The target was ferredoxin from Hyphomonadaceae.

Target sequence: MAYRIHIHRRSTHWAKPSEGNITLDEVKALALKYPYLDFVEREERVGIGQCCGGKVCWTDDNILMGFQFAEGQLTADYVDDETVCRALYLAGLLKAKVQGDEGEFYRAGADGVEHYKS

Starting nanobody, numbered sequentially along the chain: QVQLQESGGGLVQAGGSLRLSCAASGRTSSIAVMGWFRQAPGKEREFVATVSLIDGDIVYADFVKGRFTLSRDNAKNMVYLQMNSLKPEDTAVYYCGAKTFPGYPRYIRLYGYWGQGTQVTVSS

Folding the sequences together gives this model.
């Protein structure tokens, strides 16, 4: 099972959607506003193993992975310090939080990323 | 990919000035942030100043205190660091760095492209 990080507006990423959603319209608007972002809309017949909502991608050369949009959240399967920094940047634009599968929340520190329990 | 080439380093007396230049070539349209870092002997490379090529925002390290000015050539692909009132503690190899992601300009680990560096030596 791959470790993932989630961008969400809930108390935890597994909380009920009624606690808060990032909307598909917000994600699309974000990609239109910023030239370093793209949104690859996914209907059902297109995708790299995921079929709902679509994927937020970075327009730089060496980024093959983005954040899958589903159920009011964004999720990344490939996680390293850079991906967490990118997640924190997106979360700032969306007024959202970044949380890993083990329940830890992330924030920017002086020299990198930090995690904490809320 | 992206190649970065620094120039303008050298030996200067304390209180003097130098102007560093960085030229970017290759896939320069992918660059979001470009700027300067430095590494003194026995120390870690540290942030000096960067500019966003997306919105023009410039960020300086606290130790700069108005002594250095970052600028960008409107012909694109060039950034300059005007260093005034130089002190011996400014002695370092100065590196041009670039990244393709606009956030967190101070986080050196996010920079994927580097020049070979240019030596700046400030004598007392």

All structures and binding outcomes here were predicted in silico, and none was measured.

## Design 1: position 104

The first edit put phenylalanine in place of Tyr104, a residue in the binder's CDR3 loop that lay against target Cys85, Leu88 and Ala108. Predicted affinity increased, making this the parent sequence, the basis for further edits. Phe104 kept those contacts and added target Val113. This largely nonpolar patch probably suited a ring without a polar hydroxyl.

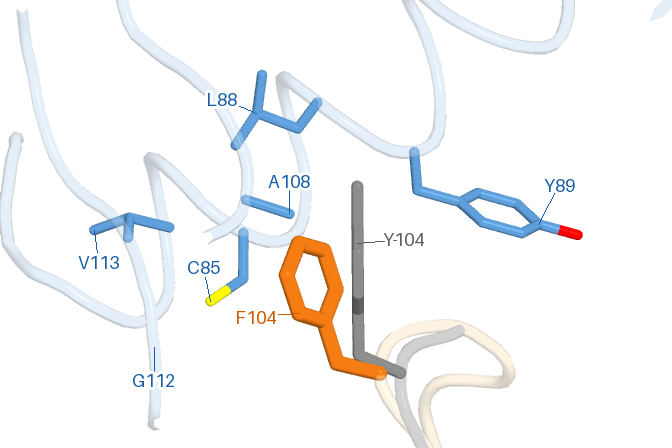
Phenylalanine (orange) in place of Tyr104 (gray), with target Cys85, Leu88, Ala108 and Val113 in blue. Each close-up shows one of several predicted models, with close polar atoms joined by dashes; only those that persist from model to model count as bonds in the text.

## Design 2: position 103

Phenylalanine went in place of Gly103, which only grazed target Tyr89. Computed binding went down sharply, and no reliable binding arrangement emerged. The loop may have needed glycine's small size or unusual backbone freedom.

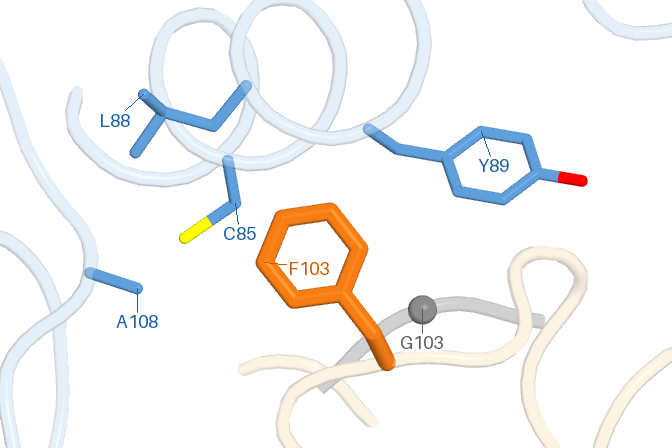
Phenylalanine in place of Gly103, near target Leu88 and Tyr89.

## Design 3: position 100

Alanine was tried in place of Thr100, which touched and hydrogen-bonded to target Asp60. The edit was predicted to be neutral and was not kept. Ala100 still touched Asp60 without the hydrogen bond, while binder Ala32 gained contact with target Tyr36. Either the bond contributed little or the new contact compensated.

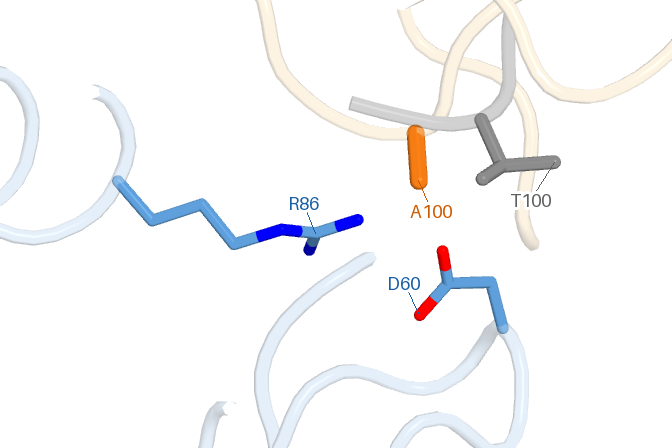
Alanine in place of Thr100, with target Asp60 and Arg86.

## Design 4: positions 27, 104 and 107

This design combined tyrosine in place of Arg27, valine in place of Phe104 and asparagine in place of Tyr107. Arg27, in CDR1, had formed a salt bridge with target Asp61, Phe104 had covered the nonpolar patch, and Tyr107 had touched target Cys85, Asp111 and Gly112. The modelled interface deteriorated severely, and the binder could not be placed with confidence. Removing two rings may have cost too much packing, although no edit was isolated.

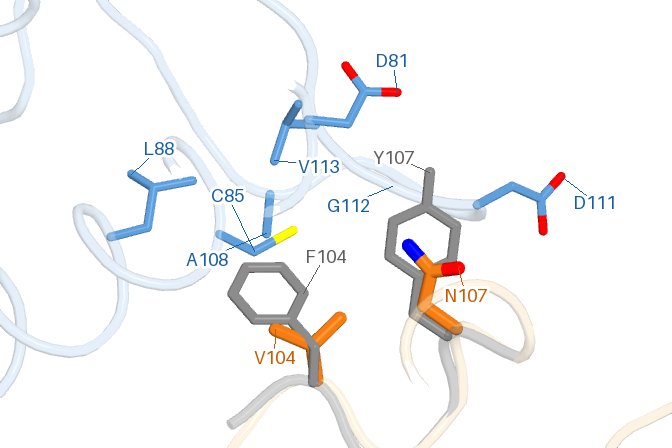
Valine in place of Phe104 and asparagine in place of Tyr107, overlaid on the parent's pose near target Cys85, Leu88 and Gly112.

## Design 5: positions 101, 107 and 109

Isoleucine went in place of Phe101, asparagine in place of Tyr107 and lysine in place of Arg109. Phe101 had rested on target Trp58, Cys85 and Arg86, Tyr107 on Cys85, Asp111 and Gly112, and Arg109 had formed a salt bridge with target Asp81. Predicted affinity decreased greatly. With no dependable structure, the contacts could not show which edit was responsible.

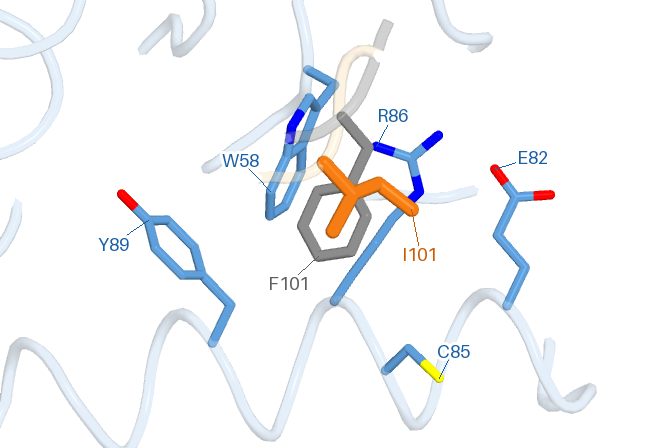
Isoleucine in place of Phe101, with target Trp58, Cys85 and Arg86.

## Design 6: position 27

Glutamine was put in place of Arg27, the partner of target Asp61. Computed binding stayed about the same, and the parent sequence was retained. Gln27 made no lasting target contact, suggesting that the salt bridge was dispensable, as charge pairs exposed to water often are.

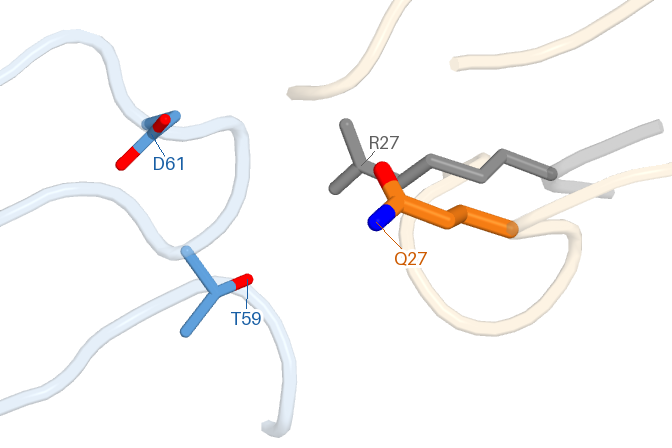
Glutamine in place of Arg27, with target Thr59 and Asp61.

## Design 7: positions 27, 30 and 107

The edits were lysine in place of Arg27, isoleucine in place of Ser30 and leucine in place of Tyr107. Ser30 had lacked a steady contact, whereas Arg27 had paired with target Asp61 and Tyr107 had met Cys85, Asp111 and Gly112. The modelled interaction got stronger, and all three edits entered the parent sequence.

Lys27 kept the salt bridge, Ile30 reached target Asp60, and Leu107 touched only Gly112. Binder Ile54 also gained contact with target Pro35, and Thr100 a hydrogen bond to target Arg86. Extra packing from Ile30 plausibly helped, but the gain belonged to the combination.

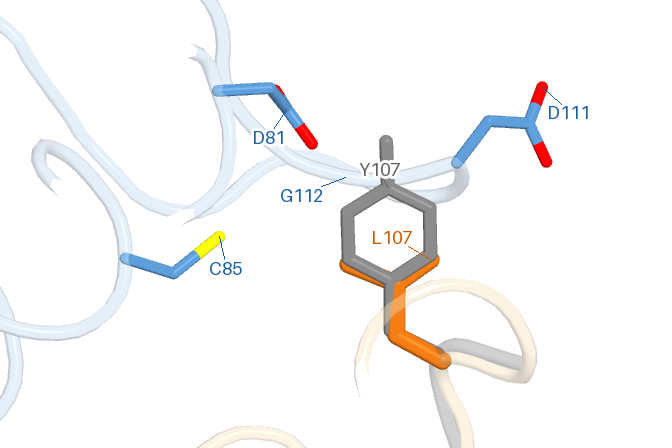
Leucine in place of Tyr107, with target Cys85, Asp111 and Gly112.

## Design 8: position 110

Proline went in place of Leu110, which leaned on Glu82 and Cys85 in a target helix. This was predicted to be strongly deleterious. Pro110 retained only Cys85, and binder Ile54 lost target Pro35. Proline's shorter reach and constrained backbone probably fitted this site poorly.

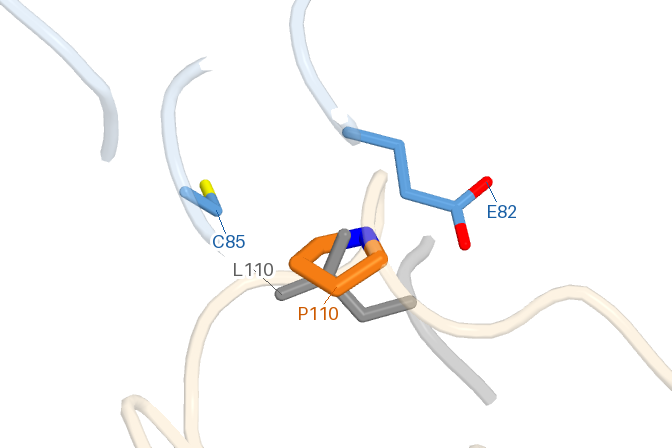
Proline in place of Leu110, with target Glu82 and Cys85.

## Design 9: positions 27, 101 and 102

This design carried histidine in place of Lys27, isoleucine in place of Phe101 and tryptophan in place of Pro102. On the target, Lys27 had paired with Asp61, Phe101 had touched Trp58, Cys85, Arg86 and Tyr89, and Pro102 had met Tyr36 and Tyr89. Computed binding went down steeply, leaving no trustworthy pose. Tryptophan's bulk or isoleucine's branching near the backbone may have distorted CDR3.

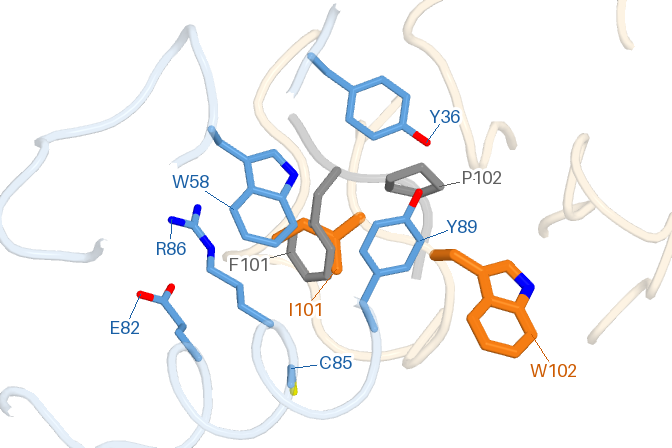
Isoleucine in place of Phe101 and tryptophan in place of Pro102, with target Tyr36, Trp58 and Tyr89.

## Design 10: positions 101, 102 and 110

Methionine went in place of Phe101, valine in place of Pro102 and asparagine in place of Leu110. Together the old residues had covered target Tyr36, Trp58 and the helix face from Glu82 to Tyr89. The modelled interaction got much weaker, and the binder's placement was uncertain. Disturbing three nonpolar contacts at once was a likely cause.

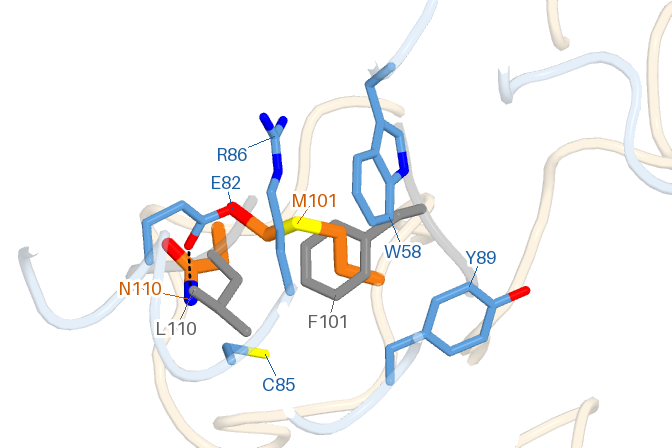
Methionine in place of Phe101 and asparagine in place of Leu110, with target Trp58, Glu82 and Cys85.

## Design 11: positions 30, 104 and 109

Threonine was tried in place of Ile30, isoleucine in place of Phe104 and methionine in place of Arg109. Their respective target partners had been Asp60, the nonpolar patch and Asp81. Predicted affinity decreased sharply.

Thr30 made no steady contact, Ile104 reached only Cys85, and Met109 touched Asp81 and Glu82 without a charge to pair with them. The Ile54 and Thr100 contacts gained in design 7 also disappeared. Several losses probably added up.

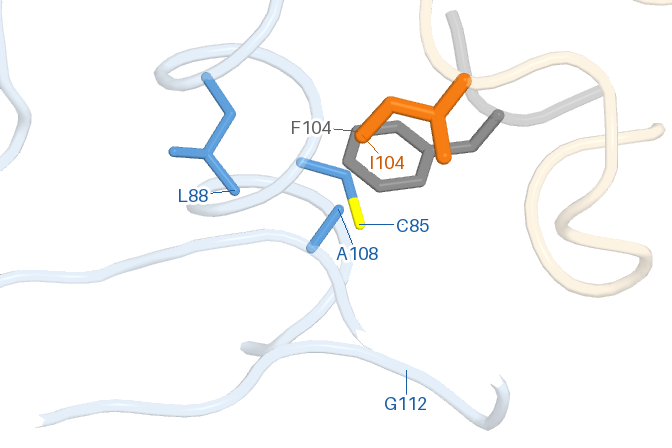
Isoleucine in place of Phe104, with target Cys85, Leu88 and Ala108.

## Design 12: positions 102, 104 and 109

The edits were valine in place of Pro102, tyrosine in place of Phe104 and threonine in place of Arg109. The old residues had engaged target Tyr36 and Tyr89, the nonpolar patch, and Asp81. The modelled interface deteriorated greatly, with no convincing pose. Since the starting nanobody had accommodated Tyr104, the other two edits were the likelier causes.

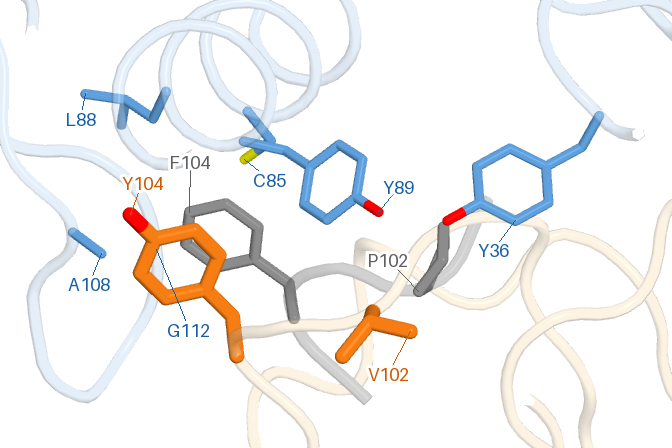
Tyrosine in place of Phe104 and valine in place of Pro102, with target Tyr36, Leu88 and Tyr89.

## Design 13: positions 27, 104 and 109

Arginine went in place of Lys27, tyrosine in place of Phe104 and serine in place of Arg109, changing the partners of target Asp61, the nonpolar patch and Asp81. Computed binding went down. Arg27 kept the salt bridge and added a hydrogen bond to the backbone of target Thr59, and Tyr104 held the patch, but Ser109 had no stable contact. The lost Asp81 pairing and the restored hydroxyl may both have contributed.

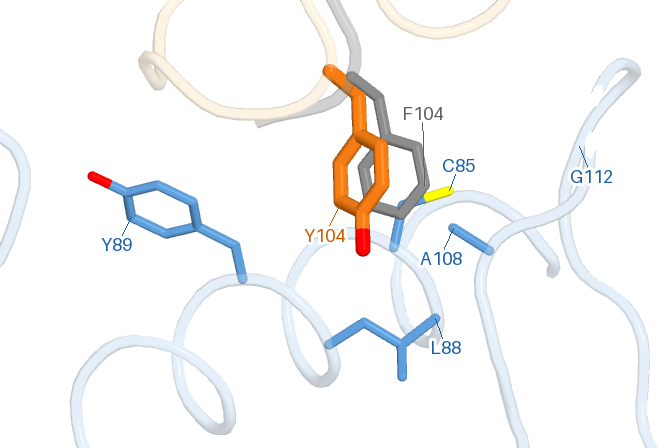
Tyrosine in place of Phe104, with target Cys85, Leu88 and Ala108.

## Design 14: positions 30, 99 and 104

This design put serine in place of Ile30, methionine in place of Lys99 and tyrosine in place of Phe104. Ile30 had touched target Asp60 and Phe104 the nonpolar patch, while Lys99 had no steady target partner. The combination was predicted to be deleterious. Neither Ser30 nor Met99 held a contact, and binder Ile54 lost target Pro35, although Tyr104 added target Tyr89. Reversing two previously adopted edits probably outweighed that addition.

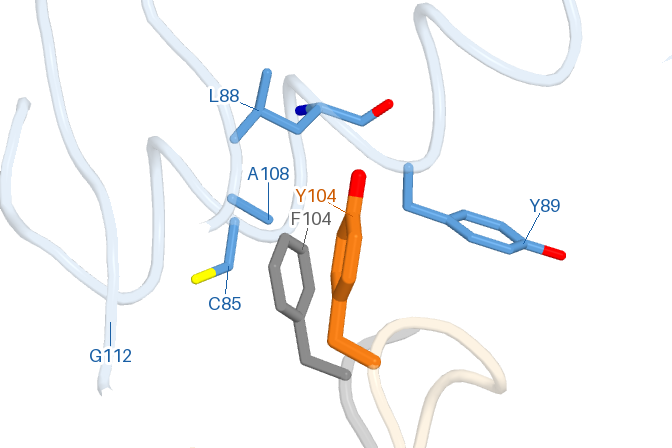
Tyrosine in place of Phe104, with target Leu88, Tyr89 and Ala108.

## Design 15: position 101

Leucine went in place of Phe101, which sat against target Trp58, Cys85, Arg86 and Tyr89. Predicted affinity increased greatly, and the edit joined the parent sequence.

Leu101 kept the same partners, but contacts shifted elsewhere. Binder Ile30 reached target Tyr36, Thr100 made a backbone hydrogen bond with target Trp58, and binder Tyr113 hydrogen-bonded to target Asp60. The links from Lys27 to target Asp61, Ile54 to Pro35 and Thr100 to Arg86 were lost. The smaller leucine may have let neighbouring residues settle more favorably. Isoleucine and methionine had appeared here only alongside other edits, so their own effects remained unknown.

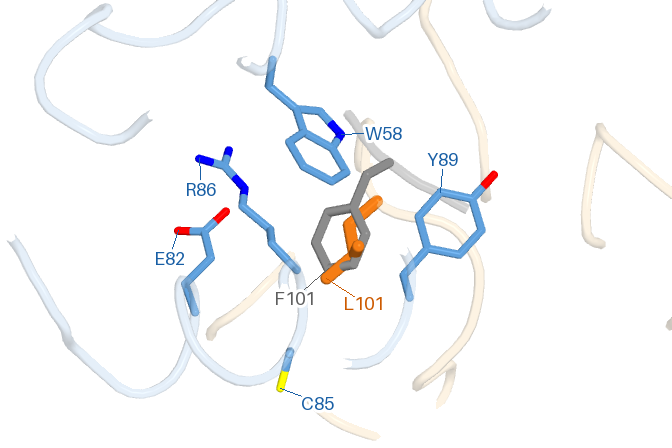
Leucine in place of Phe101, with target Trp58, Cys85, Arg86 and Tyr89.

## Design 16: position 30

Asparagine was put in place of Ile30, which now touched target Tyr36 and Asp60. The modelled interaction got much weaker. Asn30 kept Tyr36 and hydrogen-bonded to target Thr59 but lost Asp60, while binder Arg109 gained packing against target Asp81. The new hydrogen bond apparently could not replace isoleucine's nonpolar surface.

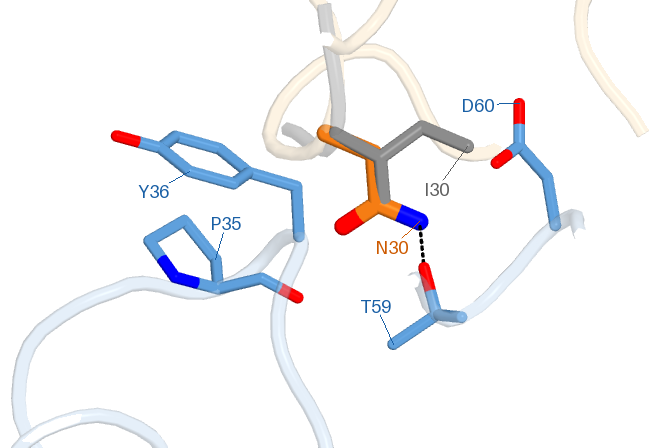
Asparagine in place of Ile30, with target Tyr36, Thr59 and Asp60.

## Design 17: position 102

Alanine went in place of Pro102, which lay against target Tyr36 and Tyr89. Computed binding went down sharply, and no reliable complex emerged. Proline probably both shaped the loop and offered its ring to the tyrosines, consistent with the losses in designs carrying valine or tryptophan here.

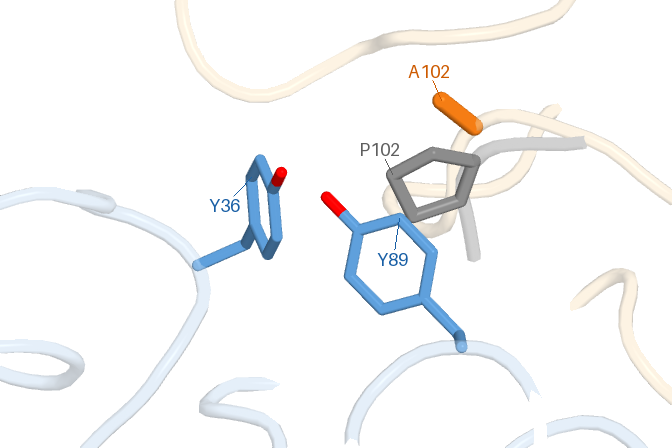
Alanine in place of Pro102, with target Tyr36 and Tyr89.

## What the predictions favored

Design 15 was the best overall, with predicted binding far stronger than at the start. It carried Lys27, Ile30, Leu101, Phe104 and Leu107.

Final sequence: QVQLQESGGGLVQAGGSLRLSCAASGKTSIIAVMGWFRQAPGKEREFVATVSLIDGDIVYADFVKGRFTLSRDNAKNMVYLQMNSLKPEDTAVYYCGAKTLPGFPRLIRLYGYWGQGTQVTVSS

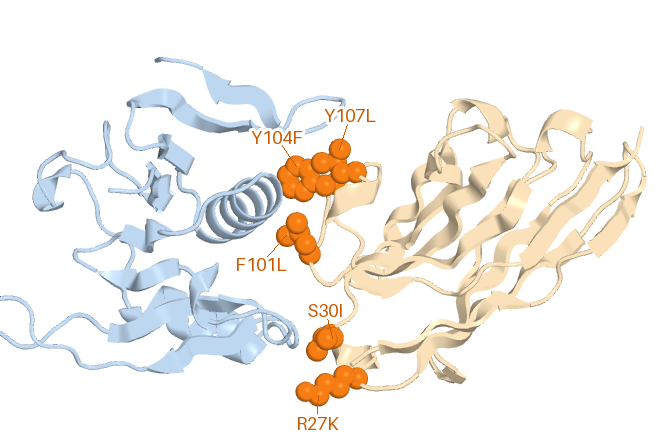
The final complex, with the target pale blue, the binder pale orange and side chains changed from the start as orange spheres.

The predictions favored a largely nonpolar CDR3 surface against the target helix around Cys85. They preferred leucine to phenylalanine at binder position 101, proline at 102, glycine at 103, phenylalanine at 104 and leucine at 110. In CDR1, they favored isoleucine at 30, against target Tyr36 and Asp60. Arginine at 109 appeared to suit target Asp81, although it was never edited alone. The salt bridge from position 27 and the hydroxyl of Thr100 seemed dispensable when tested, and position 107 accommodated leucine.

The predictions argued against bulk at 103, proline at 110, a small polar residue at 30 and replacing Pro102. Less certainly, because the evidence came from combined edits, they also disfavored losing the ring at 104, asparagine at 107 and removing the charge at 109.